# Shaping a nanobody against head decoration protein D

The target is bacteriophage lambda head decoration protein D from Cetobacterium, possibly a single domain of it. The site combines strand, loop and helical residues.

Target sequence: MDKTLKTDNLFNGYIAPRVVKGVEVEAGTYLRGTAIGEVAGTFKQIGESTYEATTLYGIVANDVTLASKGKVEVYLSGEFNKEALNVKSGANVNDLVIPGRKIGIFIS

Starting nanobody (VHH): QVQLVESGGGLVQAGGSLRLSCAASGSIESFKYMGWYRQAPGKQRELVAAIIRNVKTSYADSVKGRFTLSRDNAKNTVYLQMNSLKPEDTAVYYCNVQKNGEYWGQGTQVTVSS

Modelled complex:
């Protein structure tokens, strides 16, 4: 029996896996590609109040409009086209690049 | 940057009509979201009508059947046709768009007298 292990691997035939998680957010419209930040367990769109680019948590996976508090799915990692990303008023998508890279969200 | 200029507000009697316009400084075909919000004195800003990705239009329940969202891509303008106006429609109406960033117009006052 062959006991060669795949542990060499480093399996880094690199594919940035896309991990999706539901997070609870307030009522509003959430477009696919919207950057979501996390502060003390609360999730909001980056560009709201204290949710700066450094709070980046995930990227909204699907368009959804919520009439009340509810869940939206976010990608926790992946490779994203900068032109597909959205932030609220006063924030800049370019500011997501460095925080994103640190958590497996690669923006180009 | 996207600049938005609203117009078409004013004073109108109940049962009347107004057409709001939101003129954009760039092509509205590239917008991922275009919508109208309103804010009455002492109340929170609320969604009135929106079009998502140029395909899905939604309306607040309070305005369904009375308000119609439309656009003219050649003029880079989004319209809100408001019919059968009621005093409770009195508010400042704001145009809102999402591209990569979010942009708001300055607001236009709509006042509906009884």

All structures here are computed, and calculation rather than experiment decides whether a change helps, harms or leaves binding alone. Each variant is compared with the parent sequence, the best design up to that point. Numbering is sequential along each chain, and residues belong to the nanobody unless marked as the target's.

## CDR1 and its neighboring loops

What does Y33W + R53S do? Y33 in CDR1 rests on target T29 and L31. R53 in CDR2 packs against and forms a salt bridge with target D63, and hydrogen-bonds to the backbone of target R32.

Result: Predicted affinity falls sharply, and no reliable pose emerges. Serine cannot reproduce the charge pair, and tryptophan may be too bulky, but their effects cannot be separated.

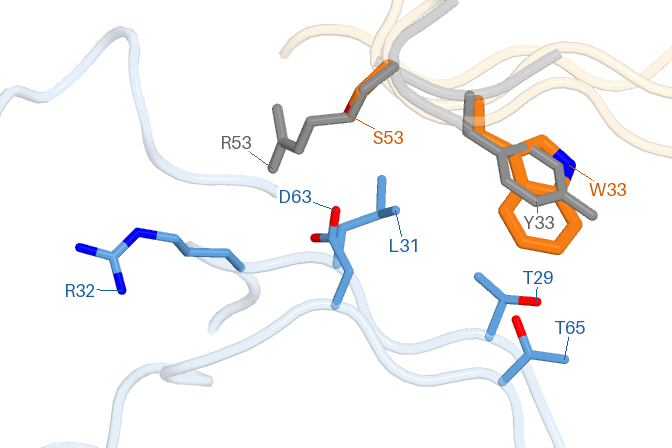
Y33W + R53S near target T29, L31, R32 and D63, with old side chains gray, new ones orange and target residues blue. Each close-up shows one of several predicted models, with close polar atoms joined by dashes; some don't hold up in repeat predictions, and the text doesn't count them.

How does Y33N + N100D fare? Y33 covers target T29 and L31. N100 in CDR3 packs on target E83 and hydrogen-bonds to the target backbone at E83, L85 and V87.

Result: It comes out far behind in the prediction, with its placement uncertain. Asparagine gives up the aromatic surface at 33, while aspartate lacks the amide's hydrogen-bond donor and may repel target E83.

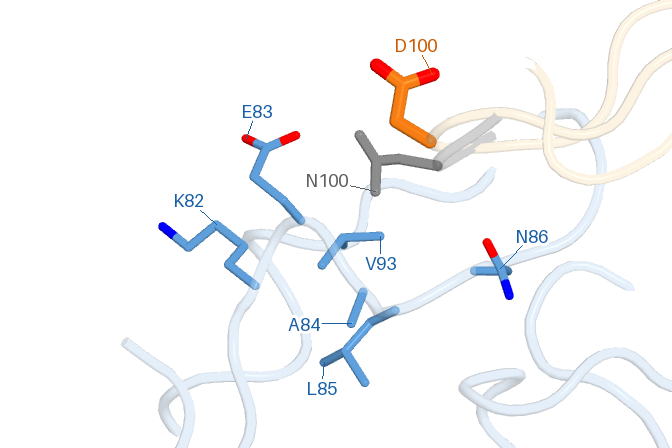
N100D beside target E83, L85 and N86.

What follows from Y33K + G101P? These replace the ring on target T29 and L31 and a CDR3 glycine that only grazes target V87.

Result: The calculation disfavors the pair and finds no dependable pose. Lysine may cover the leucine poorly, and proline may constrain the loop.

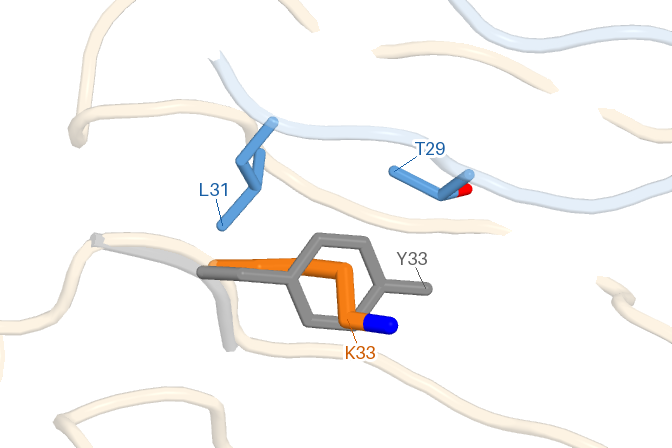
Y33K with target T29 and L31.

## CDR3 along the target backbone

What happens with I52T + N100L + E102M? I52 in CDR2 brushes target T29, L31, D63 and T65, and N100 bonds to the target backbone. E102 packs on target K88 and S89, forms a salt bridge with that lysine, and hydrogen-bonds to the backbone of target V87 and S89.

Result: The modelled interaction gets much weaker, leaving no trustworthy arrangement. Losing both polar CDR3 side chains is a plausible cause, though I52T may contribute.

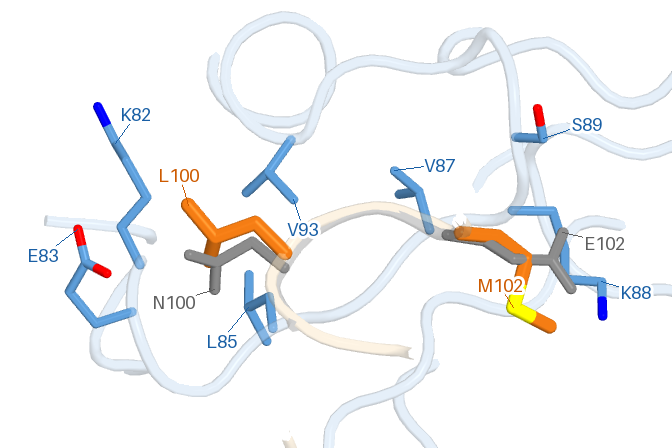
E102M + N100L near target E83, L85, K88 and S89.

How does I52V + E102K compare? I52 makes only glancing contacts, while E102 pairs with target K88.

Result: This variant is far inferior by the score and cannot be placed with confidence. Valine is a modest trim, so suspicion falls on the charge reversal, which would confront one lysine with another.

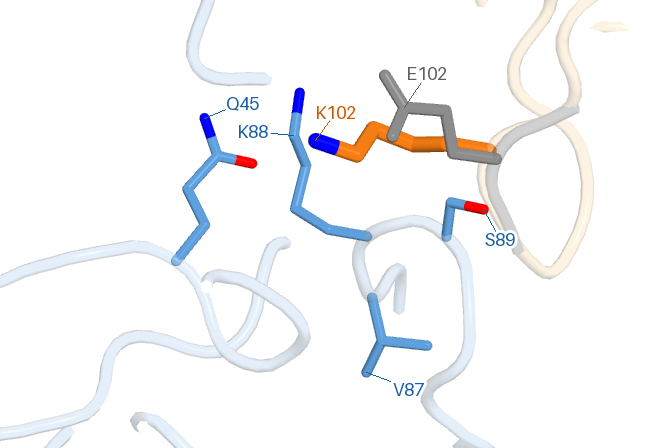
E102K beside target V87, K88 and S89.

## The patch around target E83

What is the effect of K32H + N100Q? K32 in CDR1 hydrogen-bonds to the backbone of target E83 and A84, and both packs on and bonds to target N86. N100 bonds to the backbone of target E83, L85 and V87.

Result: Predicted affinity rises, and this becomes the parent sequence. H32 keeps the hydrogen bonds to target E83 and N86 and packs on target A84 and N86. Q100 packs on target E83 and V93, with backbone-to-backbone bonds to target L85 and V87. I52 settles onto target L31, while Q98 loses its contacts with target N86 and V87. The ring and longer amide may fill this patch better, but the credit belongs to the pair.

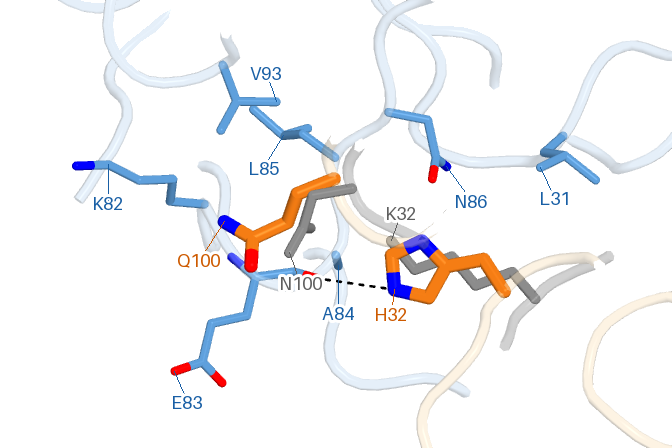
N100Q + K32H among target E83, A84, L85, N86 and V93.

Where does H32K + Q100G lead? H32 contacts target E83, A84 and N86, and Q100 lies against target E83 and V93.

Result: It is strongly disfavored by the calculation, with no credible pose. The starting design has a defined pose with K32, so glycine is the likelier problem: it removes side-chain contacts and may loosen the loop.

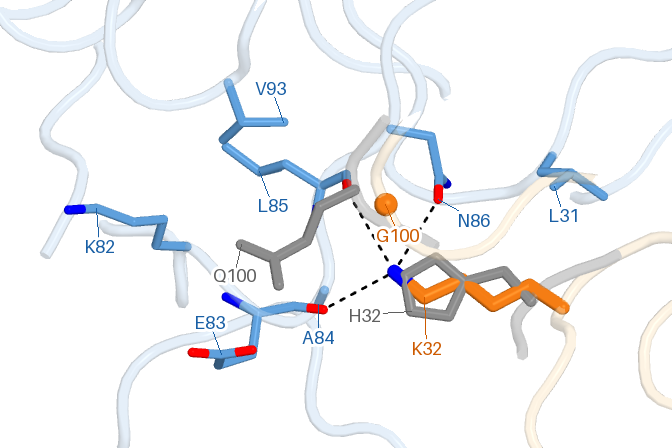
H32K + Q100G around target E83, A84, N86 and V93.

## The charged contacts at target K88 and D63

What does G101D + E102I bring? G101 skims target V87, while E102 forms a salt bridge with target K88 and hydrogen-bonds to target S89.

Result: Predicted affinity drops steeply, and the pose is unresolved. Isoleucine cannot form the salt bridge, and an acid one position earlier apparently does not compensate.

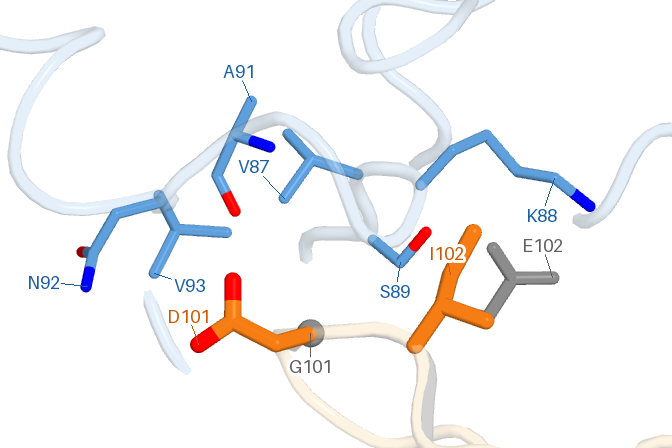
E102I + G101D near target V87, K88 and S89.

How does the calculation treat R53D + G101T? R53 engages target D63 and the backbone of target R32, and G101 lies lightly against target V87.

Result: The variant lands far behind, without a convincing pose. Aspartate probably repels target D63, and branched threonine may not suit the loop's shape.

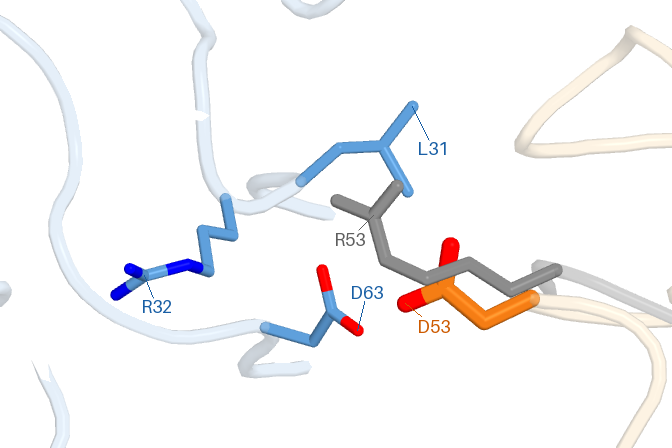
R53D with target L31, R32 and D63.

## Around target T29 and L31

What comes of S58I + Q98R? S58 in CDR2 has no lasting target contact, and Q98 in CDR3 packs on target L31.

Result: The modelled interaction gets stronger, and both substitutions join the parent sequence. I58 packs on target T65. R98 stays on target L31 and adds a hydrogen bond to the backbone of target T29. I52 shifts from target L31 to D63, and E102 loses one hydrogen bond to target S89. The added contacts may outweigh the like charge that R98 brings near target K88, though neither substitution is tested alone.

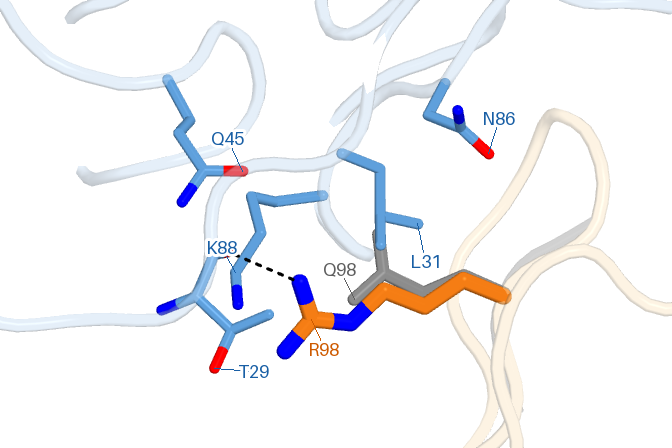
Q98R near target T29, L31 and K88.

What about Y33H + R98F + Q100E? Y33 and R98 both contact target T29 and L31, and Q100 packs on target E83 and V93.

Result: The combination is markedly inferior by the score, with no settled pose. Phenylalanine cannot supply arginine's side-chain hydrogen bond, glutamate may repel target E83, and histidine offers a smaller ring than tyrosine. Any of these could matter.

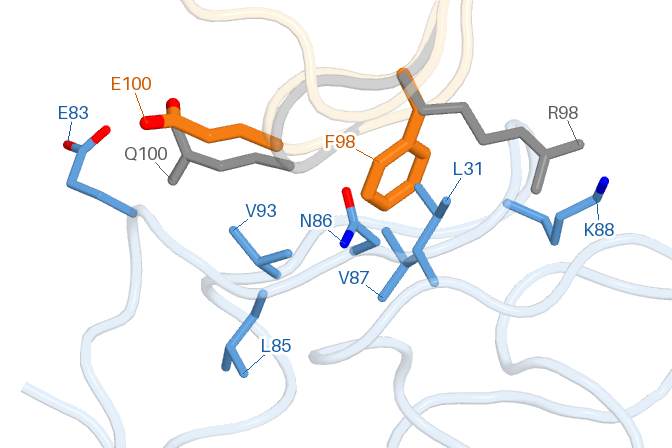
Q100E + R98F near target L31, E83, K88 and V93.

How does Y33W + R98M + E102W perform? Y33 and R98 share target T29 and L31, while E102 holds target K88 and S89.

Result: Predicted binding is much weaker, and the model offers no firm placement. Added hydrophobic bulk seems a poor exchange for a hydrogen bond and a salt bridge.

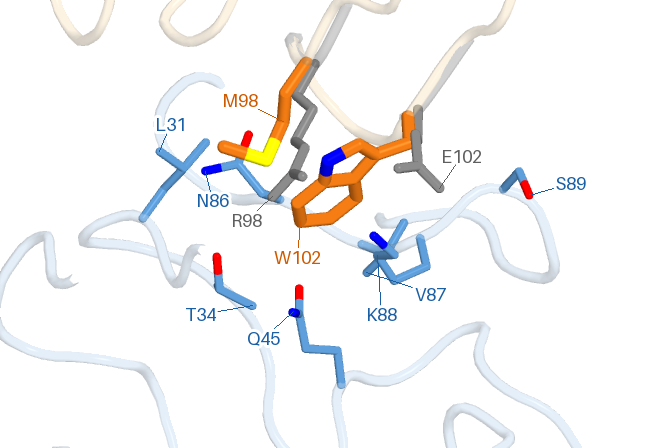
E102W + R98M near target L31, K88 and S89.

## The outer part of CDR2

What does N54D + V55T + T57E change? None of the three original residues touches the target consistently.

Result: The variant comes out ahead in the prediction and is carried forward as the parent sequence. The new residues also make no sustained target contact. I52 returns from target D63 to L31, and R53 loses its bond to the backbone of target R32. These contacts do not explain the gain; altered loop shape or overall charge might.

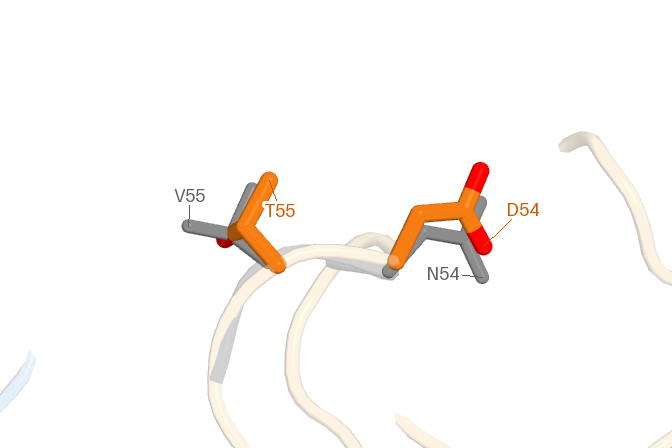
N54D + V55T, with no target residue close enough to draw.

## Where the three CDRs meet the target

What is the outcome of Y33V + R98Q? Both original residues pack on target L31. Y33 also rests on target T29, whose backbone bonds to R98.

Result: The calculation heavily disfavors it, and its position on the target is unclear. Earlier parents have defined poses with Q98, which suggests that losing the tyrosine ring does much of the damage.

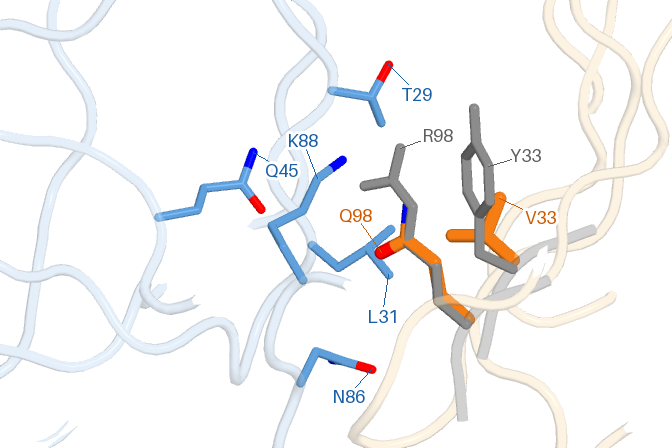
R98Q + Y33V beside target T29 and L31.

How does H32L + Q100N + G101R turn out? H32 hydrogen-bonds to target E83 and N86, and G101 grazes target V87. In this parent, Q100 packs on target E83 and V93 and bonds to the backbone of target K82, L85 and V87.

Result: Predicted affinity falls a long way, although a pose is retained. L32 only packs on target N86. N100 bonds to the backbone of target E83, L85 and V87 but loses the packing, and R101 bonds to the backbone of target S89. R53 regains contacts with target R32 and D63, while R98 switches its hydrogen bond from target T29 to Q45. The gains seem not to offset the weakened grip around target E83.

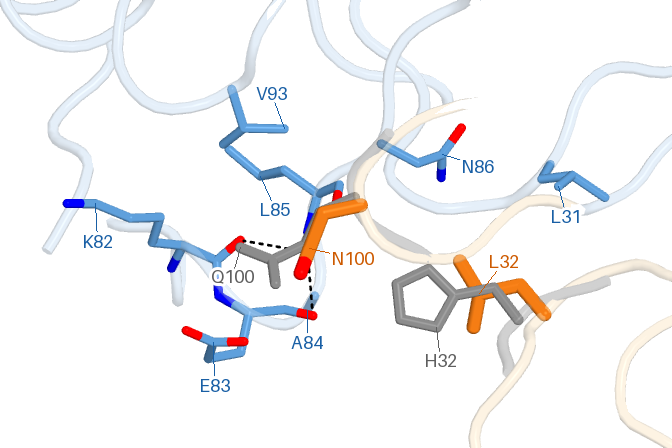
Q100N + H32L among target K82, E83, N86 and V93.

What results from R53K + I58Q + E102T? R53 and E102 form salt bridges with target D63 and K88 respectively, and I58 now only brushes target T65.

Result: It falls far behind in the prediction, lacking a reliable pose. Lysine preserves the charge at 53, so the lost acid at 102 is a natural suspect, though arginine's shape may also matter.

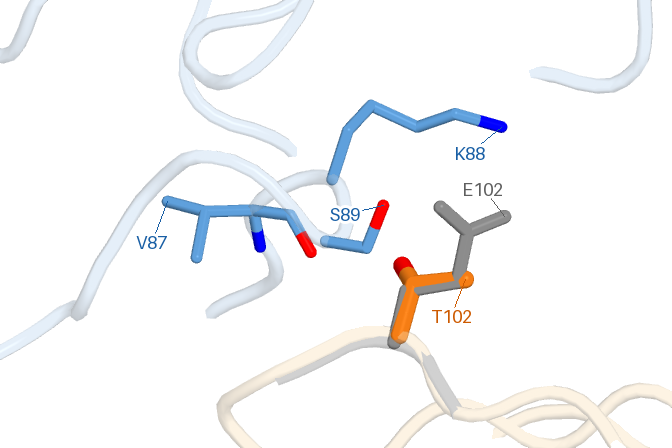
E102T beside target V87, K88 and S89.

## What this target wants from a binder

The best design carries K32H + N54D + V55T + T57E + S58I + Q98R + N100Q. It is predicted to bind far better than the starting nanobody, with moderate confidence in the modelled interface.

Final sequence: QVQLVESGGGLVQAGGSLRLSCAASGSIESFHYMGWYRQAPGKQRELVAAIIRDTKEIYADSVKGRFTLSRDNAKNTVYLQMNSLKPEDTAVYYCNVRKQGEYWGQGTQVTVSS

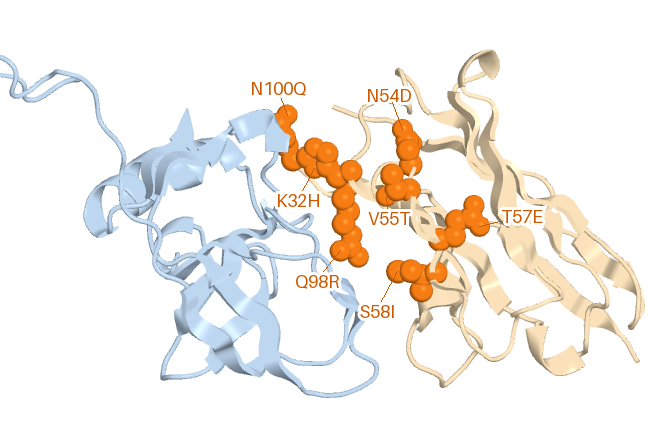
The whole final complex, with the target pale blue, the binder pale orange and side chains that differ from the start as orange spheres.

The predictions favor covering target L31 with tyrosine at 33, isoleucine at 52 and the long arm of arginine at 98, which also bonds to the backbone of target T29. Around target E83, they favor histidine at 32, combining packing with hydrogen bonds, and neutral glutamine at 100, which reaches target V93 while its backbone pairs with target L85 and V87. Two salt bridges complete the interface: R53 with target D63, and E102 with target K88. Isoleucine at 58 and a more acidic CDR2 accompany predicted gains, though their roles are less clear.

The calculations argue against replacing Y33 or G101, disturbing either salt bridge, or putting an acid, leucine or glycine at 100. Every variant changes several residues, so these warnings rest on combinations rather than on any substitution tested alone.